Engineer: The target is ribosome hibernation promoting factor from Myxococcota, possibly a single domain of it: MEIQHTAKDFELTDAIRGYAEEKFGKACSQLDGFSGIRLHLTYEQIGHSNHGDNQGCTAILFVPNSEPLKAEEATSDLYATIDAAAKDIERQVRRYREKHIERQQRGG

The starting binder is a nanobody: QVQLQESGGGLVQAGGSLRLSCAASGNTDILYFMGWYRQAPGKEREFVAGIRGEGINYADSVKGRFTISRDNAKNTVYLQMNSLKPEDTAVYYCAAGDPNPNTEYWGQGTQVTVSS

Here is the predicted structure of the unmutated complex.
């Protein structure tokens, strides 16, 4: 799975990048063997220092034969934000995978 | 201004165990996250295990085999690696930082080699 990272107006650290790749890799593991799977991760500090939940992550997962799956989360801890966004994506991937199996079984 | 020093790497047979240590020194009061990453030849550095705030997280590939722990009095993080597999062969790096994306520190890395 190809993962693209974009950080708005700051430099993303290598530790955050590696953490996100592990968490989202696990979240999307039910799509192993699919072609054309791409994940775009966008990181943002929302507002300024006076906003407690200012560490944002938006995940957009492109999948075959469907609109992209999207998660958008923000907390005061970017690692926790990644955990939340990955959990949301995992839930949506499970639903997408179940729907994909149903289409494969149609007529058959 | 934090320095991280890893130790405990080496050569071990499959099924064996190693314990890695990472000692932090300097202005360690700012550290929130401490964890382990690894990089195999030709691959990108990947997350292995980490401690942040109240939580511990593991990569799926190491759950049940690796245990991370921290001694706050010594500012040291340990990675107990059991049931080692050839796929665990990598340079293991200690990483530390605060919960925001602005600051991180890395050790020099320690080689772990698991022979079949």
């Amino acid at each position: 799975m190809e993962i693209q990272h974009t950080a708005k107006d700051f430099e993303l650290t290598d530790a955050i990048r590696g953490y996100a790749e592990e968490k989202f890799g696990k979240a999307c593991s039910q799509l192993d063997g699919f072609s054309g799977i791409r994940l775009h991760l966008t990181y943002e500090q929302i507002g300024h220092s006076n906003h407690g939940d200012n560490q944002g992550c938006t995940a957009i997962l492109f999948v075959p034969n469907s609109e992209p799956l999207k998660a958008e989360e923000a907390t005061s801890d970017l690692y926790a934000t990644i955990d939340a966004a990955a959990k949301d994506i995992e839930r949506q991937v499970r639903r997408y995978r179940e729907k994909h199996i149903e289409r494969q079984q149609r007529g058959g | 201004q934090v320095q991280l020093q890893e130790s405990g790497g080496g050569l071990v047979q499959a099924g064996g165990s190693l314990r890695l240590s990472c000692a932090a020194s300097g202005n360690t009061d700012i550290l929130y996250f401490m964890g382990w990453y690894r990089q195999a030849p030709g691959k990108e550095r990947e997350f292995v295990a980490g401690i942040r705030g109240e939580g511990i997280n593991y990569a799926d590939s190491v759950k049940g085999r690796f245990t991370i722990s921290r001694d706050n009095a010594k500012n040291t993080v340990y990675l107990q690696m059991n049931s080692l597999k050839p796929e665990d062969t990598a340079v293991y790096y200690c990483a530390a930082g605060d919960p925001n994306p602005n600051t991180e520190y890395w050790g020099q890395g320690t080689q772990v080699t698991v022979s079949s």

Where does it sit?

Analyst: On a mostly helical surface that includes target Asp14, Ala15, Tyr19, Glu22, Lys23, Tyr79 and Asp83, bordered by loop residues such as Thr13 and Asp77 and strand residues Gln45 and Gln55. Numbering is sequential along each chain, with no antibody scheme. All structures and outcomes here are computed predictions, not measurements.

Engineer: Call the best design at any point the parent. What happens to binding with Ala59→Arg and Pro99→Ile?

Analyst: It's predicted to improve, so this variant becomes the parent. In CDR2, Ala59 only rests against target Glu22, while arginine adds a salt bridge. In CDR3, Ile99 keeps proline's contact with target Asp77 and reaches Ser76, but loses a backbone hydrogen bond to Leu78. The new charge pair plausibly helps, though neither mutation is isolated.

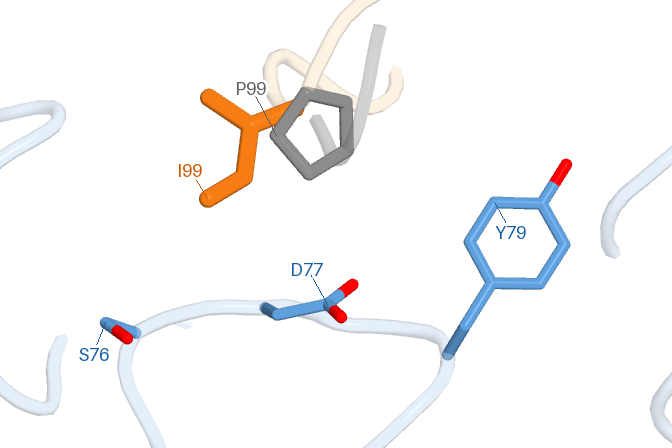
Pro99→Ile beside target Ser76, Asp77 and Tyr79, with the old side chain gray, the new one orange and target residues blue. These views use one predicted model apiece and draw its polar contacts as dashes; some don't hold up in repeat predictions, and the text doesn't count them.

Engineer: I need a binder at least as good as the parent. Does Arg52→Tyr clear that bar?

Analyst: No, it's predicted to fall far short, with no reliable bound structure. Arg52 in CDR2 forms salt bridges with target Asp77 and Asp83 and lies against Tyr79 and Ala80. A neutral ring can't pair with those acids, which probably explains the loss.

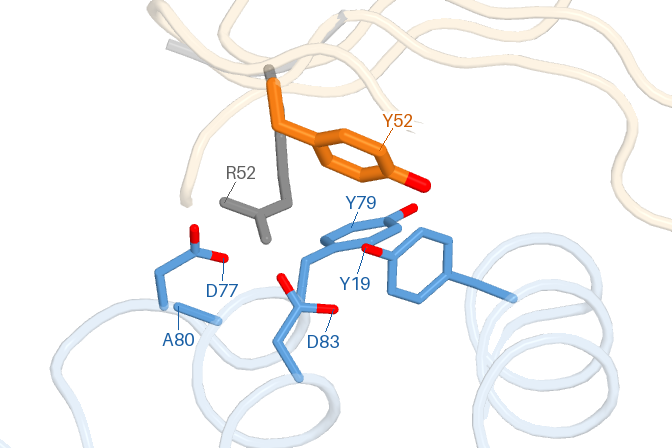
Arg52→Tyr laid onto the parent's pose, near target Asp77, Tyr79 and Asp83.

Engineer: Does binding rise after Pro101→Ala with Glu104→Pro?

Analyst: No, predicted binding falls sharply, and the docking becomes uncertain. In the parent's CDR3, Pro101 touches target Gln55 and Leu78, while Glu104 hydrogen-bonds to Thr13 and the backbone of Ala15. Proline at 104 lacks the carboxylate and constrains the loop, but either mutation could be responsible.

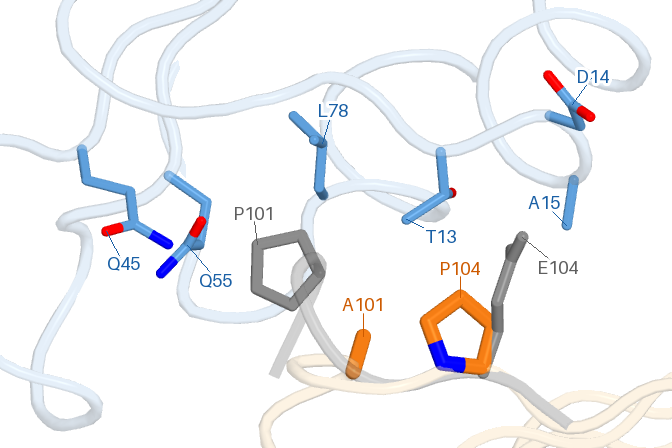
Pro101→Ala and Glu104→Pro laid onto the parent's pose, near target Thr13, Ala15, Gln55 and Leu78.

Engineer: What if we go with Thr28→Ile, Arg59→Ala and Asn100→Arg?

Analyst: Modelled binding gets weaker. Position 28 in CDR1 has no lasting contact either way, and position 100 in CDR3 goes from grazing target Gln45 and Asn50 to grazing Ser49. Ala59 still touches target Glu22 but gives up the salt bridge, the likeliest cost of the three.

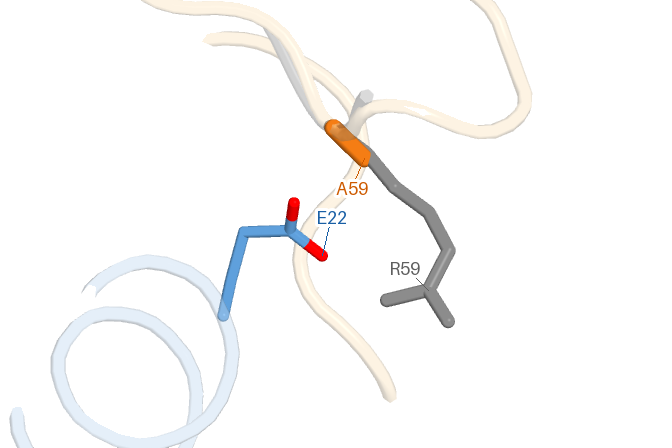
Arg59→Ala beside target Glu22.

Engineer: Does Asn57→Ile at least match the parent?

Analyst: No, it's expected to be far weaker, and no convincing complex emerges. Asn57 in CDR2 lies against target Tyr19 and hydrogen-bonds to both Tyr19 and Lys23. Isoleucine's side chain can make neither bond, so this spot seems to need a polar partner.

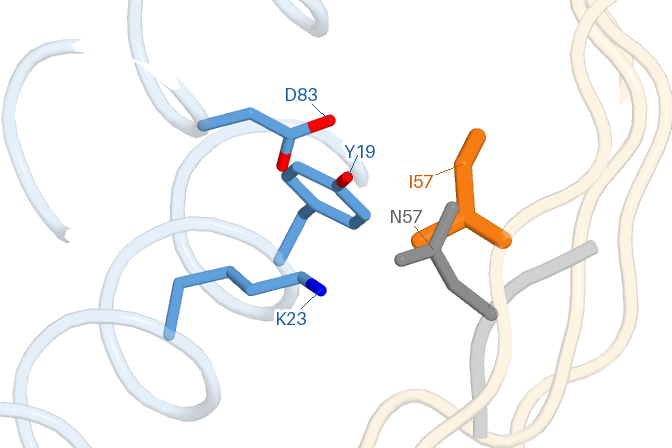
Asn57→Ile near target Tyr19, Lys23 and Asp83.

Engineer: Tell me whether binding rises after Pro101→Gly.

Analyst: Yes, it rises in the prediction, and glycine is carried forward. Proline's contacts with target Gln55 and Leu78 give way to a backbone hydrogen bond with Thr13. Binder Ile99 regains the backbone bond to target Leu78, and binder Asn100 settles against Gln55. Binder Glu104 trades its bond to target Thr13 for one to Asp14's backbone. Glycine's flexibility probably lets CDR3 fit better.

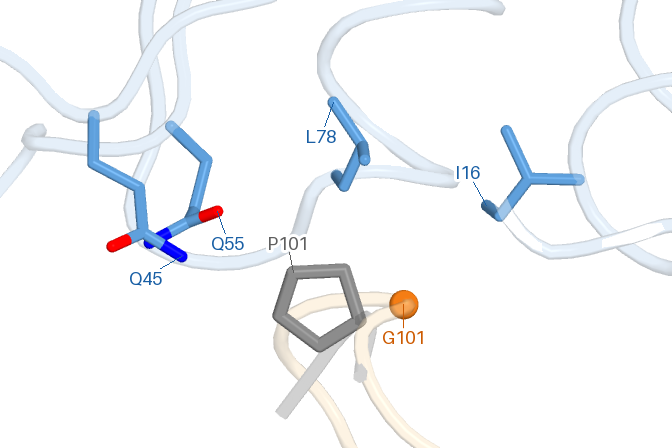
Pro101→Gly near target Ile16, Gln45, Gln55 and Leu78.

Engineer: What do Gly101→Ser, Thr103→Leu and Glu104→Tyr do to binding?

Analyst: They weaken it greatly in the prediction, leaving its placement unresolved. The parent's Thr103 only brushes target Thr13, but Glu104 hydrogen-bonds to the backbone of target Asp14 and Ala15. Tyrosine may be too bulky there, and serine may restrict the loop at 101. Their effects can't be separated.

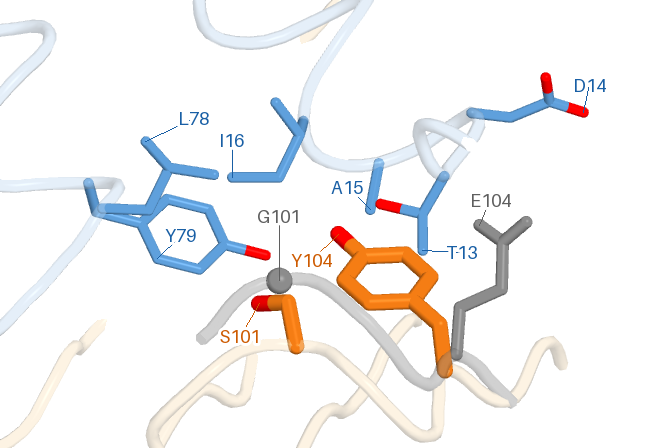
Glu104→Tyr and Gly101→Ser laid onto the parent's pose, near target Thr13, Asp14, Ala15 and Leu78.

Engineer: Is a variant with Phe33→Met, Arg59→Tyr and Glu104→Ala as good as the parent?

Analyst: No, it's predicted to be much worse, without a dependable binding mode. It removes the CDR1 ring that rests on target Tyr79, the charge that pairs with Glu22, and the carboxylate that meets the backbone of Asp14 and Ala15. Any of those losses could matter.

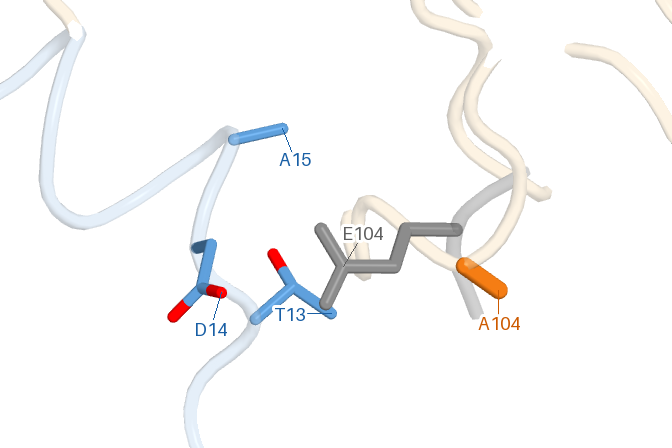
Glu104→Ala laid onto the parent's pose, near target Thr13, Asp14 and Ala15.

Engineer: Does binding go up with Phe33→Ile, Asn100→Leu and Glu104→Asp?

Analyst: No, computed binding drops steeply, and the complex can't be placed reliably. Isoleucine lacks Phe33's flat face for target Tyr79, and leucine can't make Asn100's hydrogen bond to target Gln55. Aspartate keeps the charge at 104 with a shorter reach. This variant alone can't assign the blame.

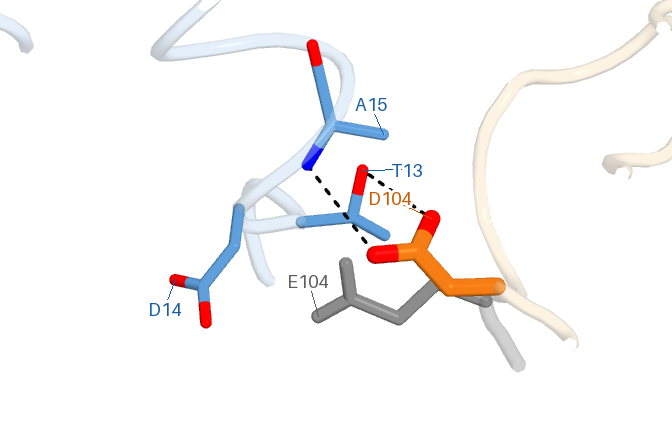
Glu104→Asp near target Thr13, Asp14 and Ala15.

Engineer: How does binding respond to Arg52→Tyr, Asn57→Leu and Asp98→Ser?

Analyst: It's predicted to get much weaker, with no trustworthy arrangement on the target. Asp98 in CDR3 hardly meets target Tyr79. The other mutations remove the side chains that pair with target Asp77 and Asp83 and bond to Tyr19 and Lys23. Tyrosine at 52 is very costly even alone, so this says little about the other two.

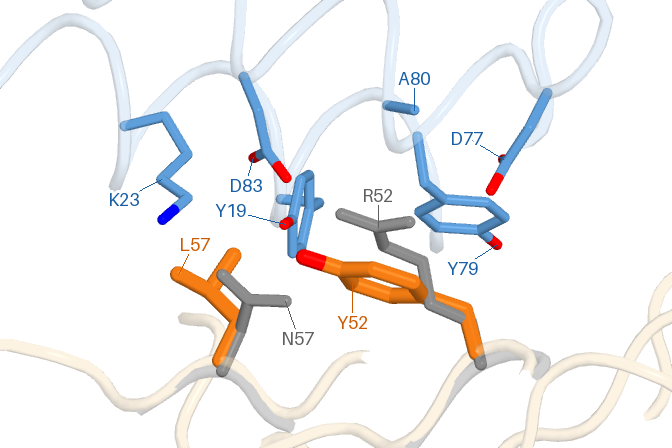
Arg52→Tyr and Asn57→Leu laid onto the parent's pose, near target Tyr19, Lys23, Asp77 and Asp83.

Engineer: Does Arg52→Lys hold the parent's level?

Analyst: No, it falls well below in the prediction, and the fit is again uncertain. Lysine keeps the positive charge, so charge alone appears insufficient. Arginine's broad, flat guanidinium group can probably span target Asp77 and Asp83 while lying against Tyr79, which lysine's single amino group would struggle to do.

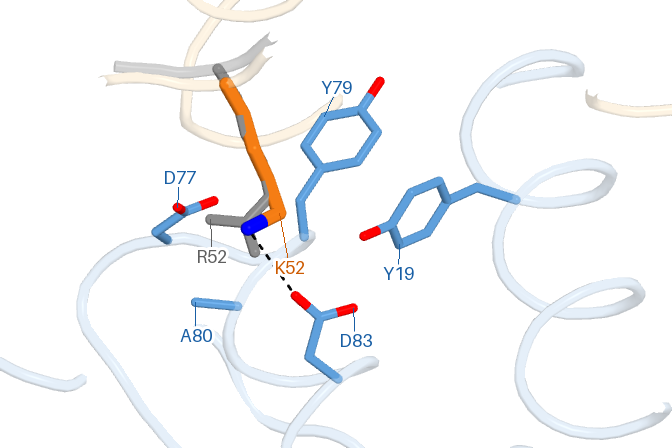
Arg52→Lys near target Asp77, Tyr79 and Asp83.

Engineer: Is binding higher after Arg59→Ser and Gly101→Arg?

Analyst: No, it's predicted to be far lower. Ser59 touches target Glu22 without a salt bridge, and binder Asp60 now sits close to that like charge. Arg101 reaches target Phe10, Gln55 and Leu78, hydrogen-bonding to Gln55. But glycine's bond to target Thr13 goes, as does binder Ile99's hold on Asp77 and Leu78. The new contacts apparently don't repay those losses.

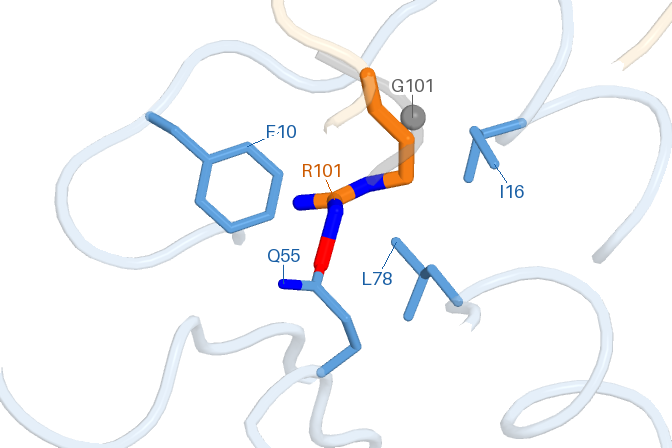
Gly101→Arg near target Phe10, Ile16, Gln55 and Leu78.

Engineer: What happens with Asn57→Asp, Asn100→Ala and Glu104→Asp?

Analyst: Predicted binding improves, and all three enter the parent. Asp57 keeps the hydrogen bond to target Tyr19 and gains a salt bridge with Lys23, despite lying near negative Asp83. Ala100 still touches target Gln55, without a hydrogen bond. Asp104 keeps the bonds to the backbone of target Asp14 and Ala15, while binder Gly101 loses its bond to Thr13.

The salt bridge may drive the gain, but nothing isolates it. Since Asp104 is tolerated here, the earlier loss more likely involves Ile33 or Leu100.

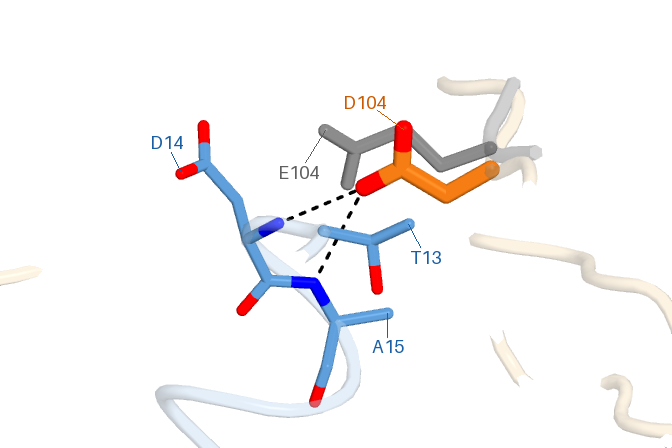
Glu104→Asp beside target Thr13, Asp14 and Ala15.

Engineer: I want nothing weaker than this parent. Does Gly55→Val qualify?

Analyst: Yes, it's predicted to surpass it and becomes the new parent. Neither glycine nor valine at this CDR2 position stays in touch with the target, so the contacts don't explain the gain.

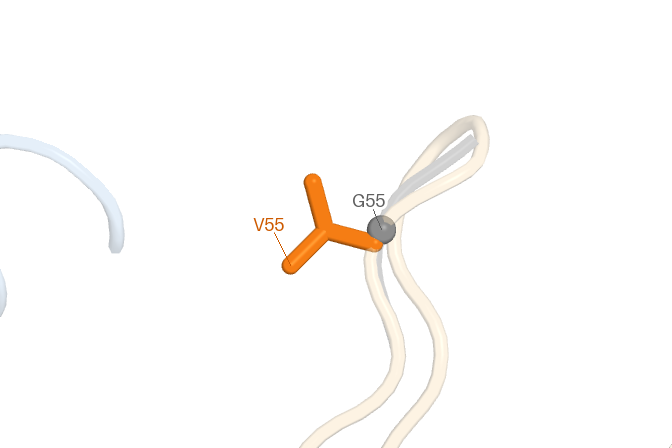
Gly55→Val, with no target residue close enough to be drawn.

Engineer: Does Thr103→Ile raise binding?

Analyst: No, predicted binding stays flat, so the parent keeps threonine. Both side chains just skim target Thr13, suggesting that swapping a hydroxyl for hydrocarbon matters little at this edge of CDR3.

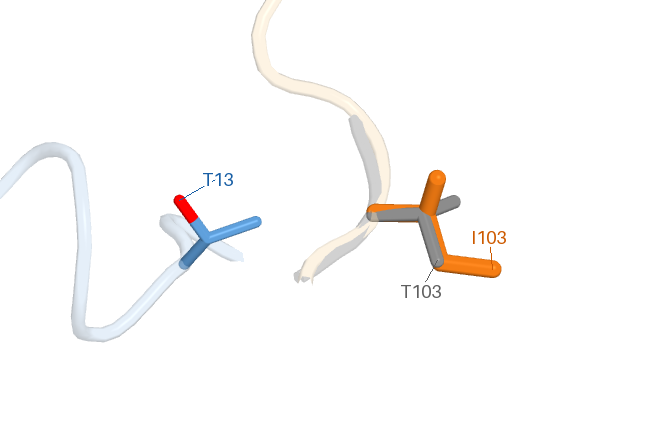
Thr103→Ile beside target Thr13.

Engineer: What becomes of binding with Asp98→Asn?

Analyst: Nothing really; it's roughly unchanged in the prediction, and Asp98 stays. Either residue only grazes target Tyr79. Binder Asn102 loses a hydrogen bond to target Gln45, so neither that bond nor the charge at 98 looks decisive.

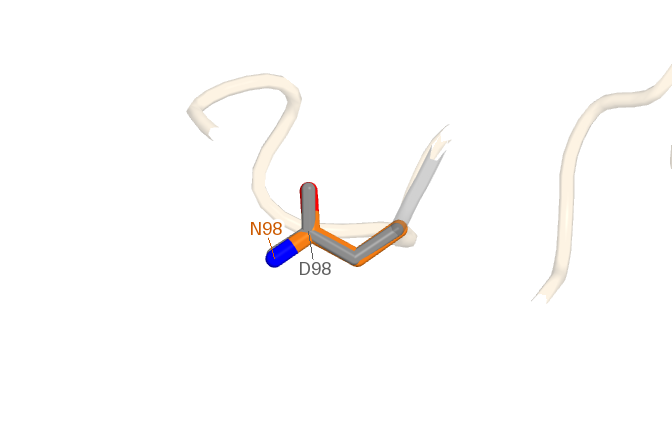
Asp98→Asn, with no target residue near enough to show.

Engineer: Does Glu54→Asp measure up to the parent?

Analyst: Yes, it's predicted to match it, but without a gain the parent stands. This CDR2 position has no sustained target contact with either acid, which fits the small consequence of shortening it.

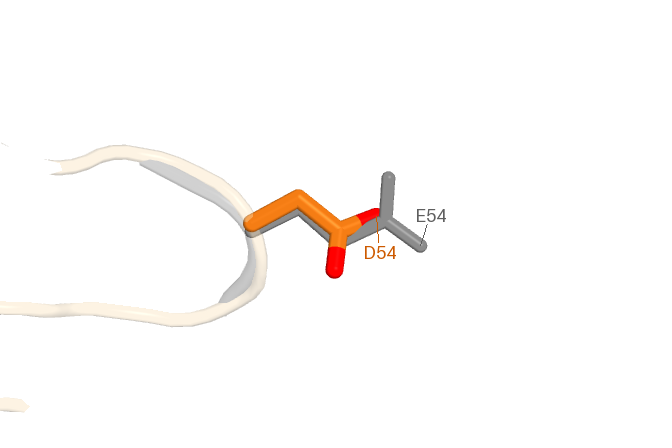
Glu54→Asp, with no target residue in drawing range.

Engineer: Which design comes out best overall?

Analyst: The one carrying Gly55→Val, Asn57→Asp, Ala59→Arg, Pro99→Ile, Asn100→Ala, Pro101→Gly and Glu104→Asp. It's predicted to bind far better than the start, with a confidently modelled interface.

Its sequence is: QVQLQESGGGLVQAGGSLRLSCAASGNTDILYFMGWYRQAPGKEREFVAGIRGEVIDYRDSVKGRFTISRDNAKNTVYLQMNSLKPEDTAVYYCAAGDIAGNTDYWGQGTQVTVSS

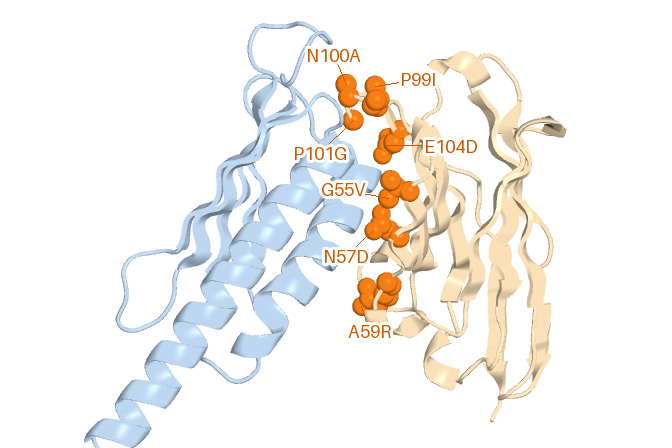
The whole final complex, with the target pale blue, the binder pale orange and side chains that differ from the start as orange spheres.

Engineer: So what does this target want from a binder?

Analyst: The predictions favor well-matched polar and charged side chains in CDR2. The clearest case is arginine at 52, facing target Asp77 and Asp83. They also favor aspartate or asparagine at 57 for target Tyr19 and Lys23, and arginine at 59 for Glu22, though that one always changes alongside other positions.

In CDR3, they favor glycine at 101, Ile99 against target Asp77 and Leu78, and an acid at 104 for the backbone of target Asp14 and Ala15, despite Asp14's like charge. Valine at 55 is favored for reasons the contacts don't reveal, while positions 54, 98 and 103 tolerate the modest swaps tried.

In CDR1, the binder's Tyr32 meets target Asp77 and its Phe33 meets Tyr79. Framework residues Tyr37, Phe47 and Trp106 cover the target helix from Asp14 to Glu22, and framework Asp60 pairs with target Lys26. Of these, only Phe33 is varied, and never alone.

The predictions argue against lysine or tyrosine at 52 and a hydrophobic side chain at 57. Less firmly, because other mutations come with them, they also argue against replacing Phe33 or Gly101, or removing the charge at 59 or 104.